# Changes to a minibinder against an archaeal ribonuclease H

The target was ribonuclease H from a Euryarchaeota archaeon.

Target sequence: MTSLTSTDDSLAIYIDGSCLENQNVNSNTPAAWGMAVVIGDNGLGKGSGQILEESWGHVVCNPDDEDFIGAEVGSNNTAELTAFAMALRWLLIDGTERNAIIHTDSQYAGNLATGTWKAKANKNLVKSVQNLWHEVSNIRTIEWRHVRAHRGHRWNERADHLANRVCA

Starting binder sequence: MSRGLFGFLVALEVIREAGPLSRSQIREVERRRRRVVREARRRGWDMERLRRELRAELRRLIEEFRRR

Predicted structure:
Amino acid sequence: MTSLTSTDDSLAIYIDGSCLENQNVNSNTPAAWGMAVVIGDNGLGKGSGQILEESWGHVVCNPDDEDFIGAEVGSNNTAELTAFAMALRWLLIDGTERNAIIHTDSQYAGNLATGTWKAKANKNLVKSVQNLWHEVSNIRTIEWRHVRAHRGHRWNERADHLANRVCA
Amino acid sequence: MSRGLFGFLVALEVIREAGPLSRSQIREVERRRRRVVREARRRGWDMERLRRELRAELRRLIEEFRRR
């Protein structure tokens, strides 16, 4: 299977989650996600390409909320999974037919989204992410790539910034 | 499956069936979806009732777009 290259028409979506008080987490623990959509990115982390859109928000843990998708607590892991879900939702609504690469510093979120790992925790949220992954995959070629956090990657730092502006 | 994700997927079906919608029209559809999902929770609808009511409401909204 040929890997996608983030070039001409391909979208690069950088995501990150944030949970500053990630101890003894519960449904009230604040957690947030951030996302930057980039066109023309070469993946090298030096700021190539152009930002097409930025988005950010809270992890919704209230099951009565109309935006609830299964995050039962706020945590680093639910923030990363939620960020992944929001990227996939964006692709389904706003992403046109372009192929996409989702970049995350969370091997946890990426491997669970694709079903490479089986969930032991956060099963409802993981199922939501997997459902969205399958919906996107039916329309276009999509992959995810691991990006190392805190290594000066310009677009990963942007996604981290977006997540943290909400979580504070 | 949560009502929020289910509602999102139902709205997506309707958007795809309708053909091209503007970004502002899609945002109206998303606002209406959120309202209906909230009502479904409040009223205790099961998923089949939610699907039926949400599709009907979004189709009415899209027909309004065509009359503008």

All structures and effects on binding described here were computed predictions, not measurements.

## The binder's N-terminus and contact helices

With L5N and R23L in place, the binder was predicted to underperform the starting design, its parent, by a wide margin. In helix 1, binder L5 had packed against target S128 and L132, whereas N5 reached only S128. In helix 2, L23 lost the arginine's salt bridge to target E53 and only grazed D94. Either loss could have contributed, and a new contact from binder M1 to target N131 did not compensate.

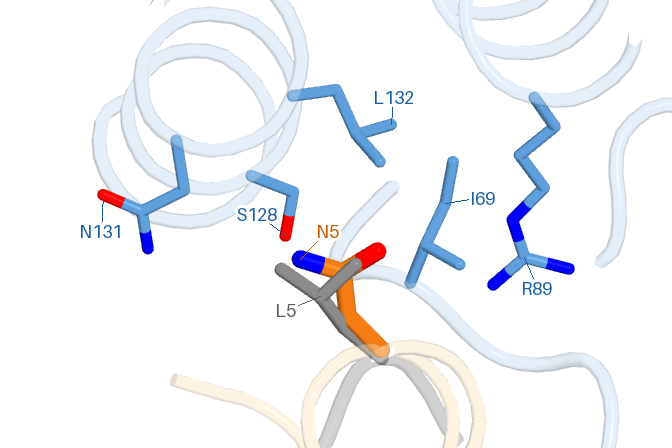
L5N beside target S128, N131 and L132, with the old side chain in gray, the new one in orange and target residues in blue. Throughout, dashed lines are the polar contacts of just the one model drawn; a bond that most other predictions lack is treated as absent in the text.

The variant with S2P and I62V behaved in the model as an improved binder and became the parent. In the N-terminal loop, P2 still packed on target F68 and I69 but lost the serine's hydrogen bond to the F68 backbone. Binder G4 gained a backbone hydrogen bond to F68, perhaps because proline stiffened the loop. Position 62, in helix 3, had no lasting target contact, although an indirect contribution could not be excluded.

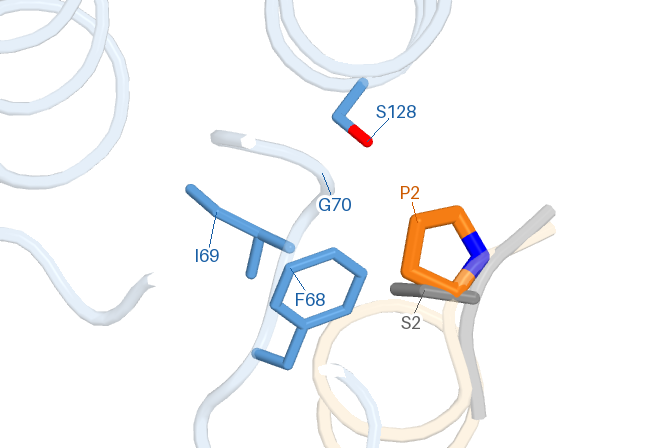
S2P beside target F68, I69 and G70.

P2S and R34A rendered the binder much less potent than the parent in the prediction. S2 recovered its hydrogen bond to target F68. In helix 2, A34 still touched target E66 but lost the arginine's packing and salt bridge with D67. Losing a positive charge beside this acidic loop may have added to the cost of removing the proline.

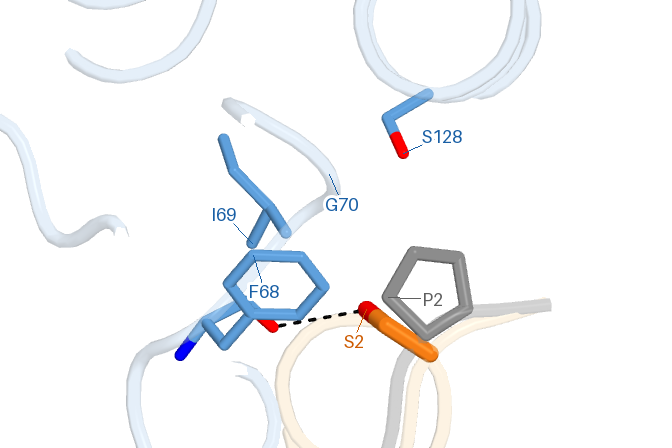
P2S beside target F68, I69 and G70.

The computed effect of P2V with F8D was to reduce binding sharply, and the binder could not be placed reliably. In the parent, P2 lay against target F68 and I69, while F8 in helix 1 packed among target R89, L92, I93 and L132. Aspartate is costly to bury in such mostly nonpolar surroundings, making F8D the likelier cause.

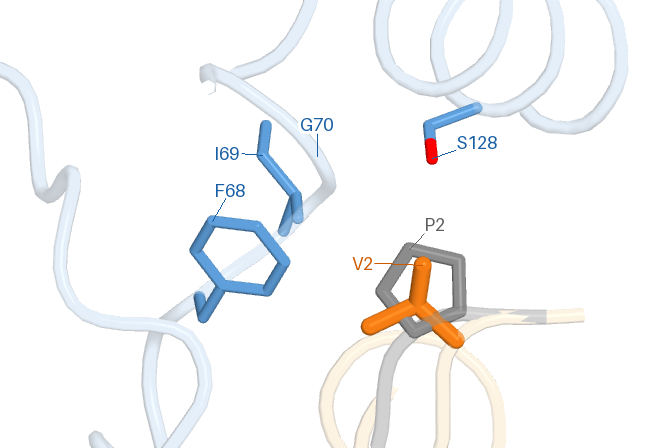
P2V with target F68, I69 and G70.

Carrying L12Q and R41E, the binder was predicted to fall far short of the parent. Q12, though polar, still packed on target L92. In helix 2, binder R41 had packed on target D64 and hydrogen-bonded to its backbone, whereas E41 brought a like charge close to it, probably causing repulsion. The binder also lost the G4 hydrogen bond and the salt bridges from E30 to target R89 and from R33 to target D67.

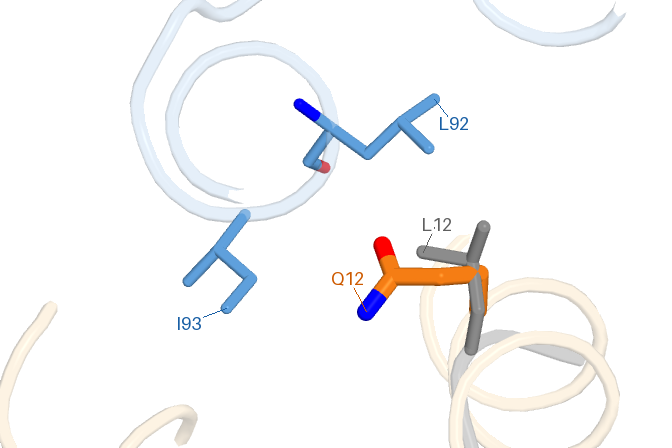
L12Q beside target L92 and I93.

## The middle of binder helix 2

The I26A and E30D variant was modelled as a severely compromised binder, with no dependable docked position. In the parent, binder I26 packed on target I93 and binder E30 paired with target R89. Both replacements were shorter and may have left these partners out of reach.

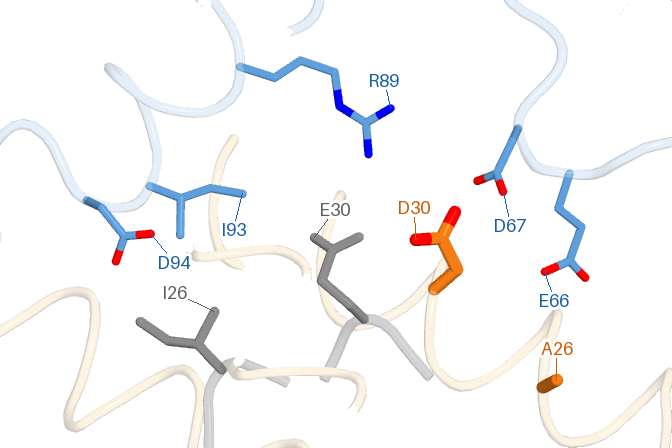
I26A and E30D with target R89, I93 and D94.

E30R and R33N were predicted to make the binder far less potent, and its placement was again uncertain. E30R put a positive charge where glutamate had paired with target R89. R33N removed an arginine that, despite lying near R89 itself, had bonded to the backbone of target E66 and formed a salt bridge with D67. New repulsion and lost attraction were both plausible causes.

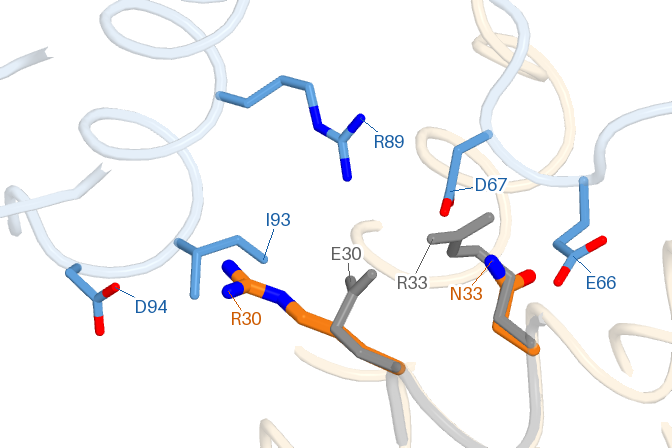
E30R and R33N, laid onto the parent's pose, with target E66, D67 and R89.

## The start of binder helix 1

Together, G4Y and L5A greatly reduced predicted binding and left the complex poorly defined. The backbone of binder G4 had hydrogen-bonded to target F68, a close approach that a tyrosine might obstruct. Alanine at position 5 was probably too small to replace the leucine's packing on target S128 and L132.

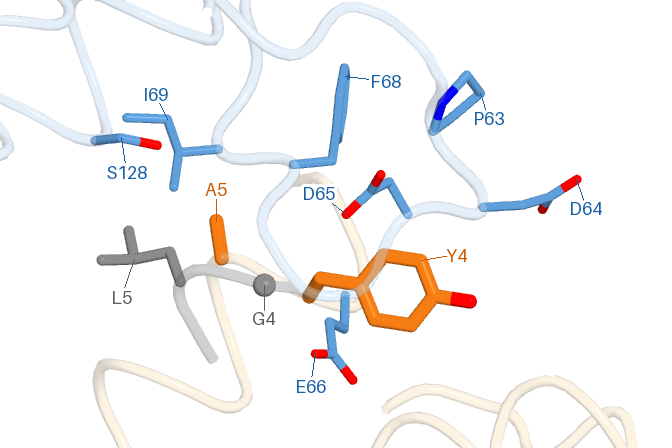
G4Y and L5A with target E66, F68, I69 and S128.

With G4Y and F8D combined, the binder again appeared in the model to bind far less well than the parent. No reliable arrangement emerged to show what became of the G4 bond to target F68 or the F8 site around target L92. Each change had now featured in two heavy losses, but neither was examined alone.

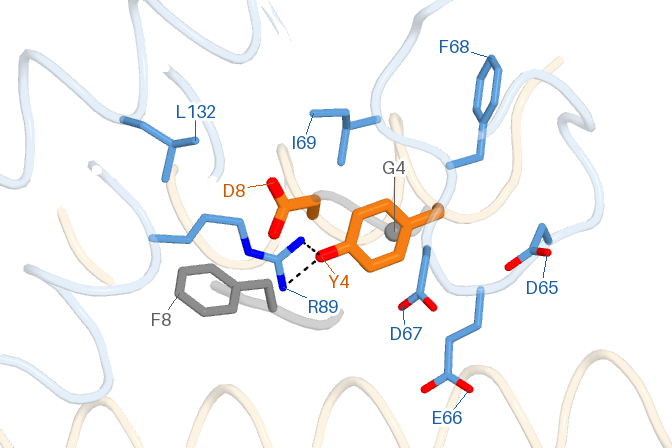
G4Y and F8D with target F68, I69, R89 and L132.

The variant bearing G4N and F8W behaved computationally as a much poorer binder. N4 hydrogen-bonded to the backbones of target D65, E66 and F68. W8 kept target R89 and L132 and reached I69 and M86, but left L92 and I93. Binder P2 also lost target F68, and binder V37 lost target E66. The larger side chains may have shifted the fit at a cost that extra hydrogen bonds could not repay.

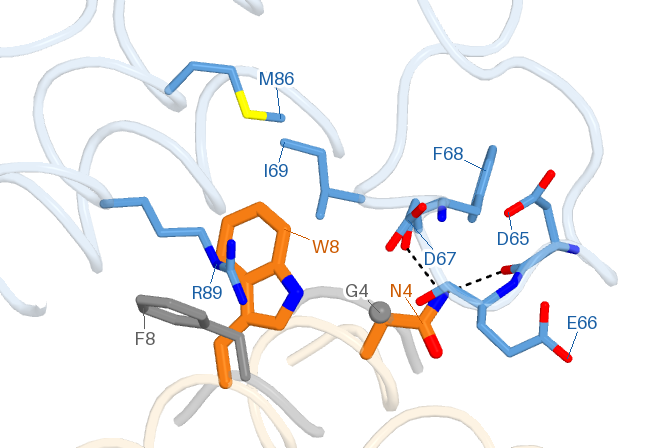
G4N and F8W beside target D65, E66, F68, I69, M86 and R89.

## The target's acidic loop and neighboring helices

R33H and R34H left the binder far less potent by prediction, without a trustworthy bound geometry. Both arginines had formed salt bridges with target D67 and had contacted E66. Histidine, shorter and mostly neutral at physiological pH, probably could not reproduce that reach or charge.

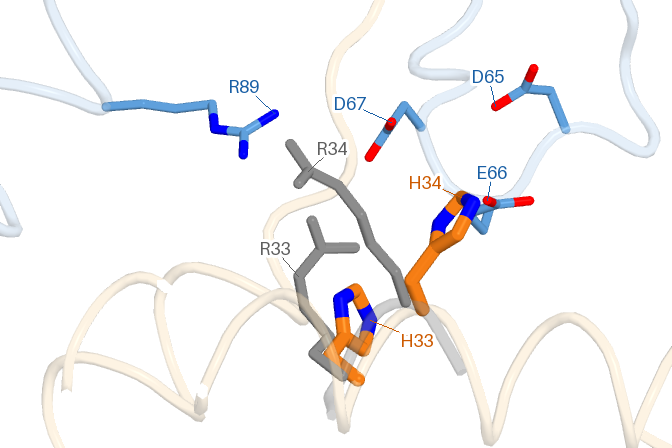
R33H and R34H, laid onto the parent's pose, with target E66, D67 and R89.

What L5M and R23L did to predicted binding was to reduce it. M5 kept the leucine's contacts with target S128 and L132, while L23 exchanged the salt bridge to target E53 for packing on D94. Binder R34 gained a salt bridge to target E66, but the G4 hydrogen bond disappeared. The loss was milder than with L5N and R23L, consistent with a nonpolar preference at position 5, although the parents differed.

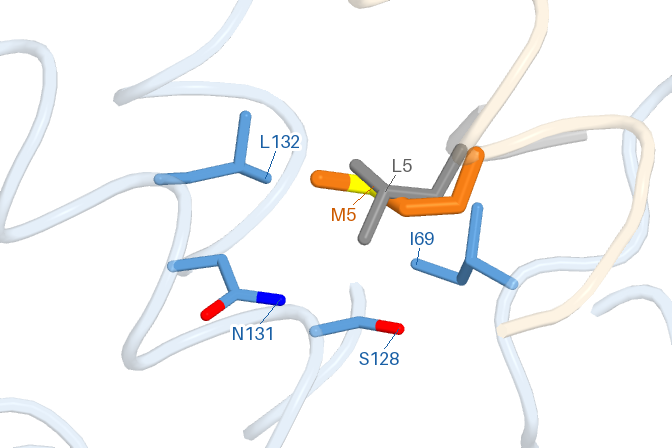
L5M beside target S128, N131 and L132.

With E30M and R41L in place, the binder was predicted to outbind the parent, and both changes were carried forward. M30 gave up the salt bridge to target R89 and packed on I93. L41 lost the hydrogen bond to target D64 but packed on both D64 and E66. Binder R34 shifted from target D67 to a salt bridge with E66, and binder R33 lost its D67 pairing. Added packing may have outweighed exposed ion pairs, which water weakens, although the two changes could not be separated.

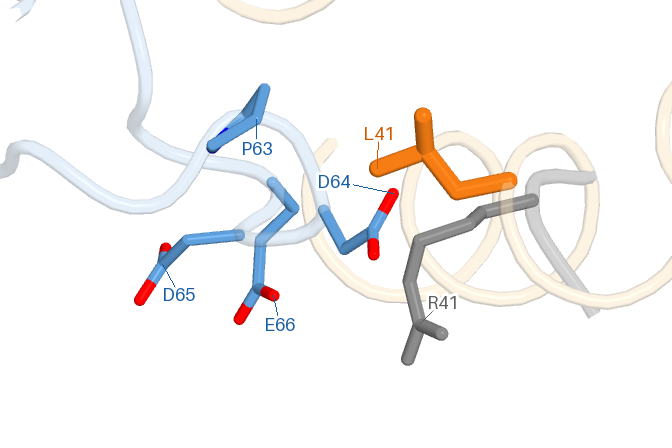
R41L beside target D64, D65 and E66.

The P2V and F8I variant was computed to be a badly compromised binder. V2 packed on target F68 and I69, as proline had. I8 retained only target R89, losing L92, I93 and L132, while binder L5 picked up target N131. The contacts pointed mainly to position 8, where nonpolar character seemed insufficient without the shape of phenylalanine.

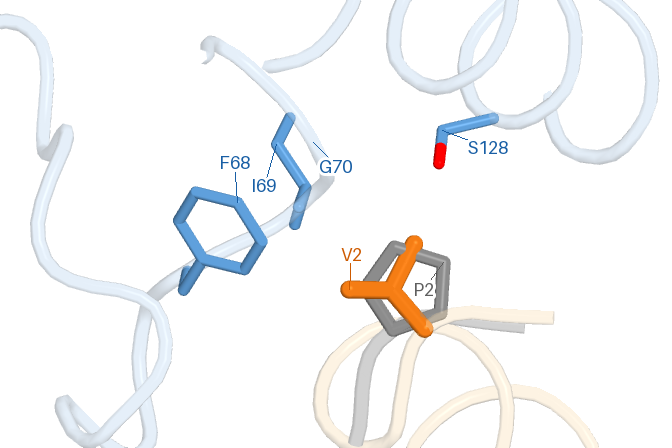
P2V beside target F68, I69 and G70.

R33K and R38Y left the binder about as potent as the parent in the model, and neither was retained. K33 remained near the like charge of target R89 but gained a salt bridge to E66. In helix 2, Y38 replaced the arginine's salt bridge to target E66 with packing and hydrogen bonds at D65 and E66, while binder L41 lost its E66 contact. Gains and losses apparently balanced.

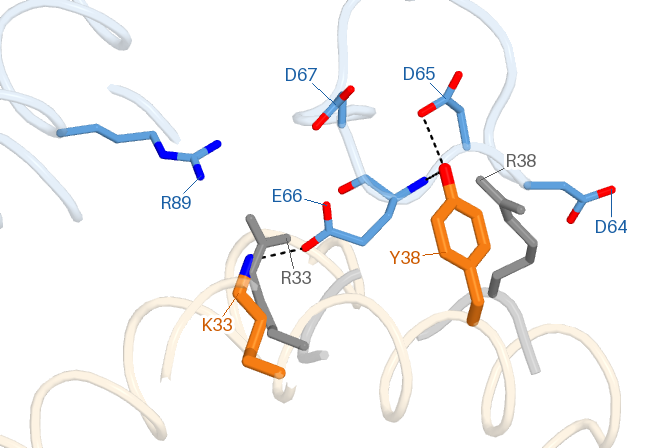
R33K and R38Y beside target D65, E66 and R89.

The predicted effect of P2L with L41R was a steep fall in binding. L2 still packed on target F68 and I69. R41 formed a salt bridge with target D64 but lost the packing on E66, and binder R33 and R34 returned to target D67, with R34 giving up its E66 salt bridge. Loss of proline's rigidity or of leucine's packing could have outweighed the new ion pairs.

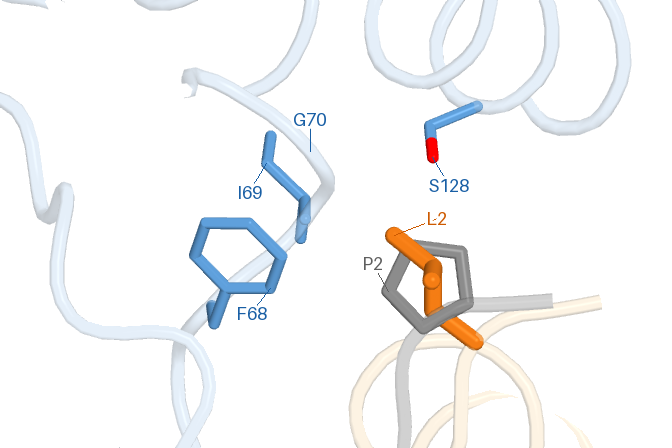
P2L beside target F68, I69 and G70.

## Binder helix 1 and the far end of helix 2

With L5I and E48D, the binder appeared by computation to surpass the parent, which it replaced. I5 kept target S128 and L132 and added I69, while binder P2 gained target G70. Position 48, in helix 3, had no persistent target contact before or after. The branched isoleucine may have fitted better between the target's loop and helix, but its effect was not isolated.

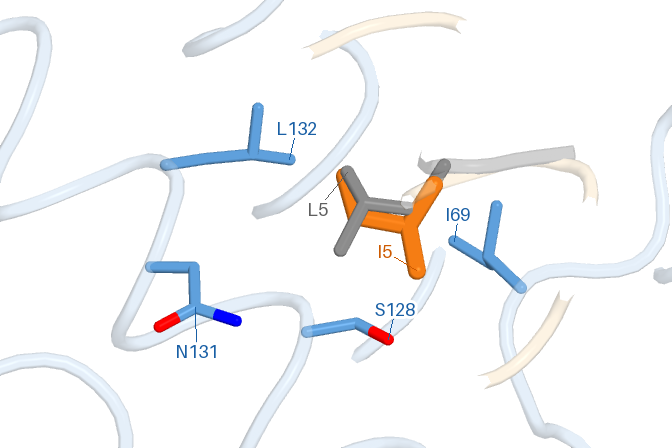
L5I beside target I69, S128 and L132.

The L12I and L41K variant behaved as a far weaker binder in the prediction. I12 still packed on target L92. K41 formed a salt bridge with target D64 but lost the leucine's packing on D65 and E66. Farther away, binder R23 lost its packing on target D94, I26 its packing on target I93, and R27 its salt bridge to target E53, suggesting that helix 2 had shifted.

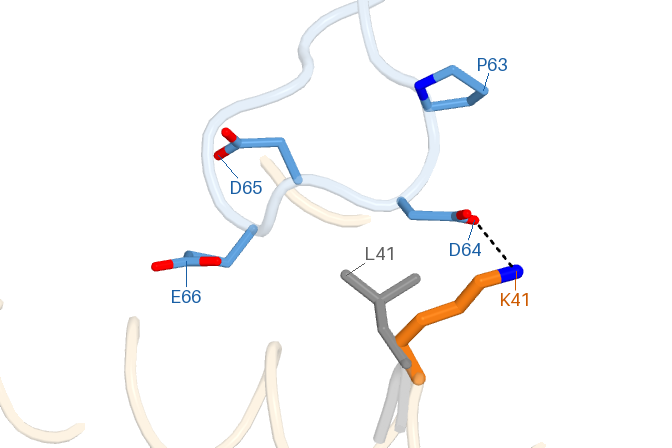
L41K beside target D64, D65 and E66.

L9R and D48E were predicted to render the binder much less potent, and no convincing complex was obtained. Binder L9 had packed on target N131 and E135, whereas D48 made no stable target contact. Arginine might have paired with E135, but the outcome suggested that a compact nonpolar residue suited this site better, unless the reversion at 48 mattered indirectly.

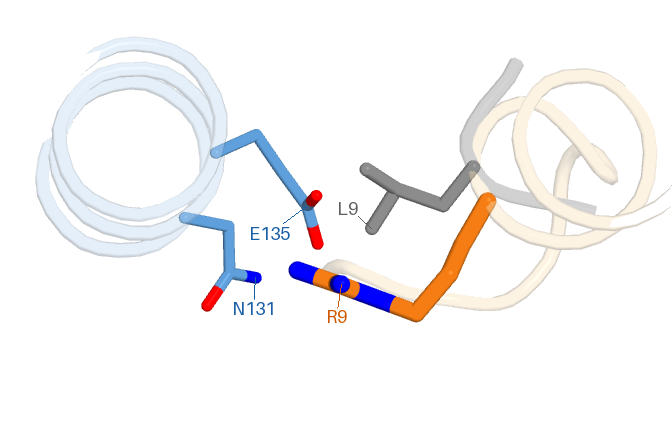
L9R, laid onto the parent's pose, with target N131 and E135.

## The whole interface

The best design carried S2P, L5I, E30M, R41L, E48D and I62V. It was predicted to bind far better than the starting design, with a confidently modelled interface.

Final binder sequence: MPRGIFGFLVALEVIREAGPLSRSQIREVMRRRRRVVREALRRGWDMDRLRRELRAELRRLVEEFRRR

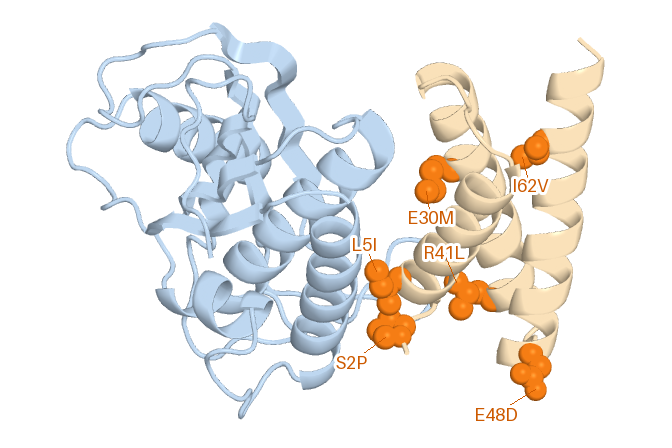
The final complex, with the target in pale blue, the binder in pale orange and side chains that differ from the start as orange spheres.

Because changes came in pairs, preferences at single positions remained inferences. The predictions favored nonpolar packing on the target's helices: binder F8 among target R89, L92, I93 and L132, I5 between target I69, S128 and L132, L9 on target N131 and E135, L12 on target L92, and I26 and M30 on target I93. At the N-terminus they favored P2 and G4, whose backbone bonded to target F68.

Around this core, the predictions favored positive charges facing the target's acidic residues, with binder R23 and R27 toward target E53 and D94, and binder R34 toward target E66 and D67. Lysine at 33 together with tyrosine at 38 was tolerated. Position 41, however, fared best as leucine packed along target D64 to E66, even though arginine and lysine could form salt bridges there.

The predictions argued against variants with a larger residue at 4, a small or polar one at 5, a replacement for F8, or a charge at 9 or 41, and against those removing the positive charge at 23, 33 or 34.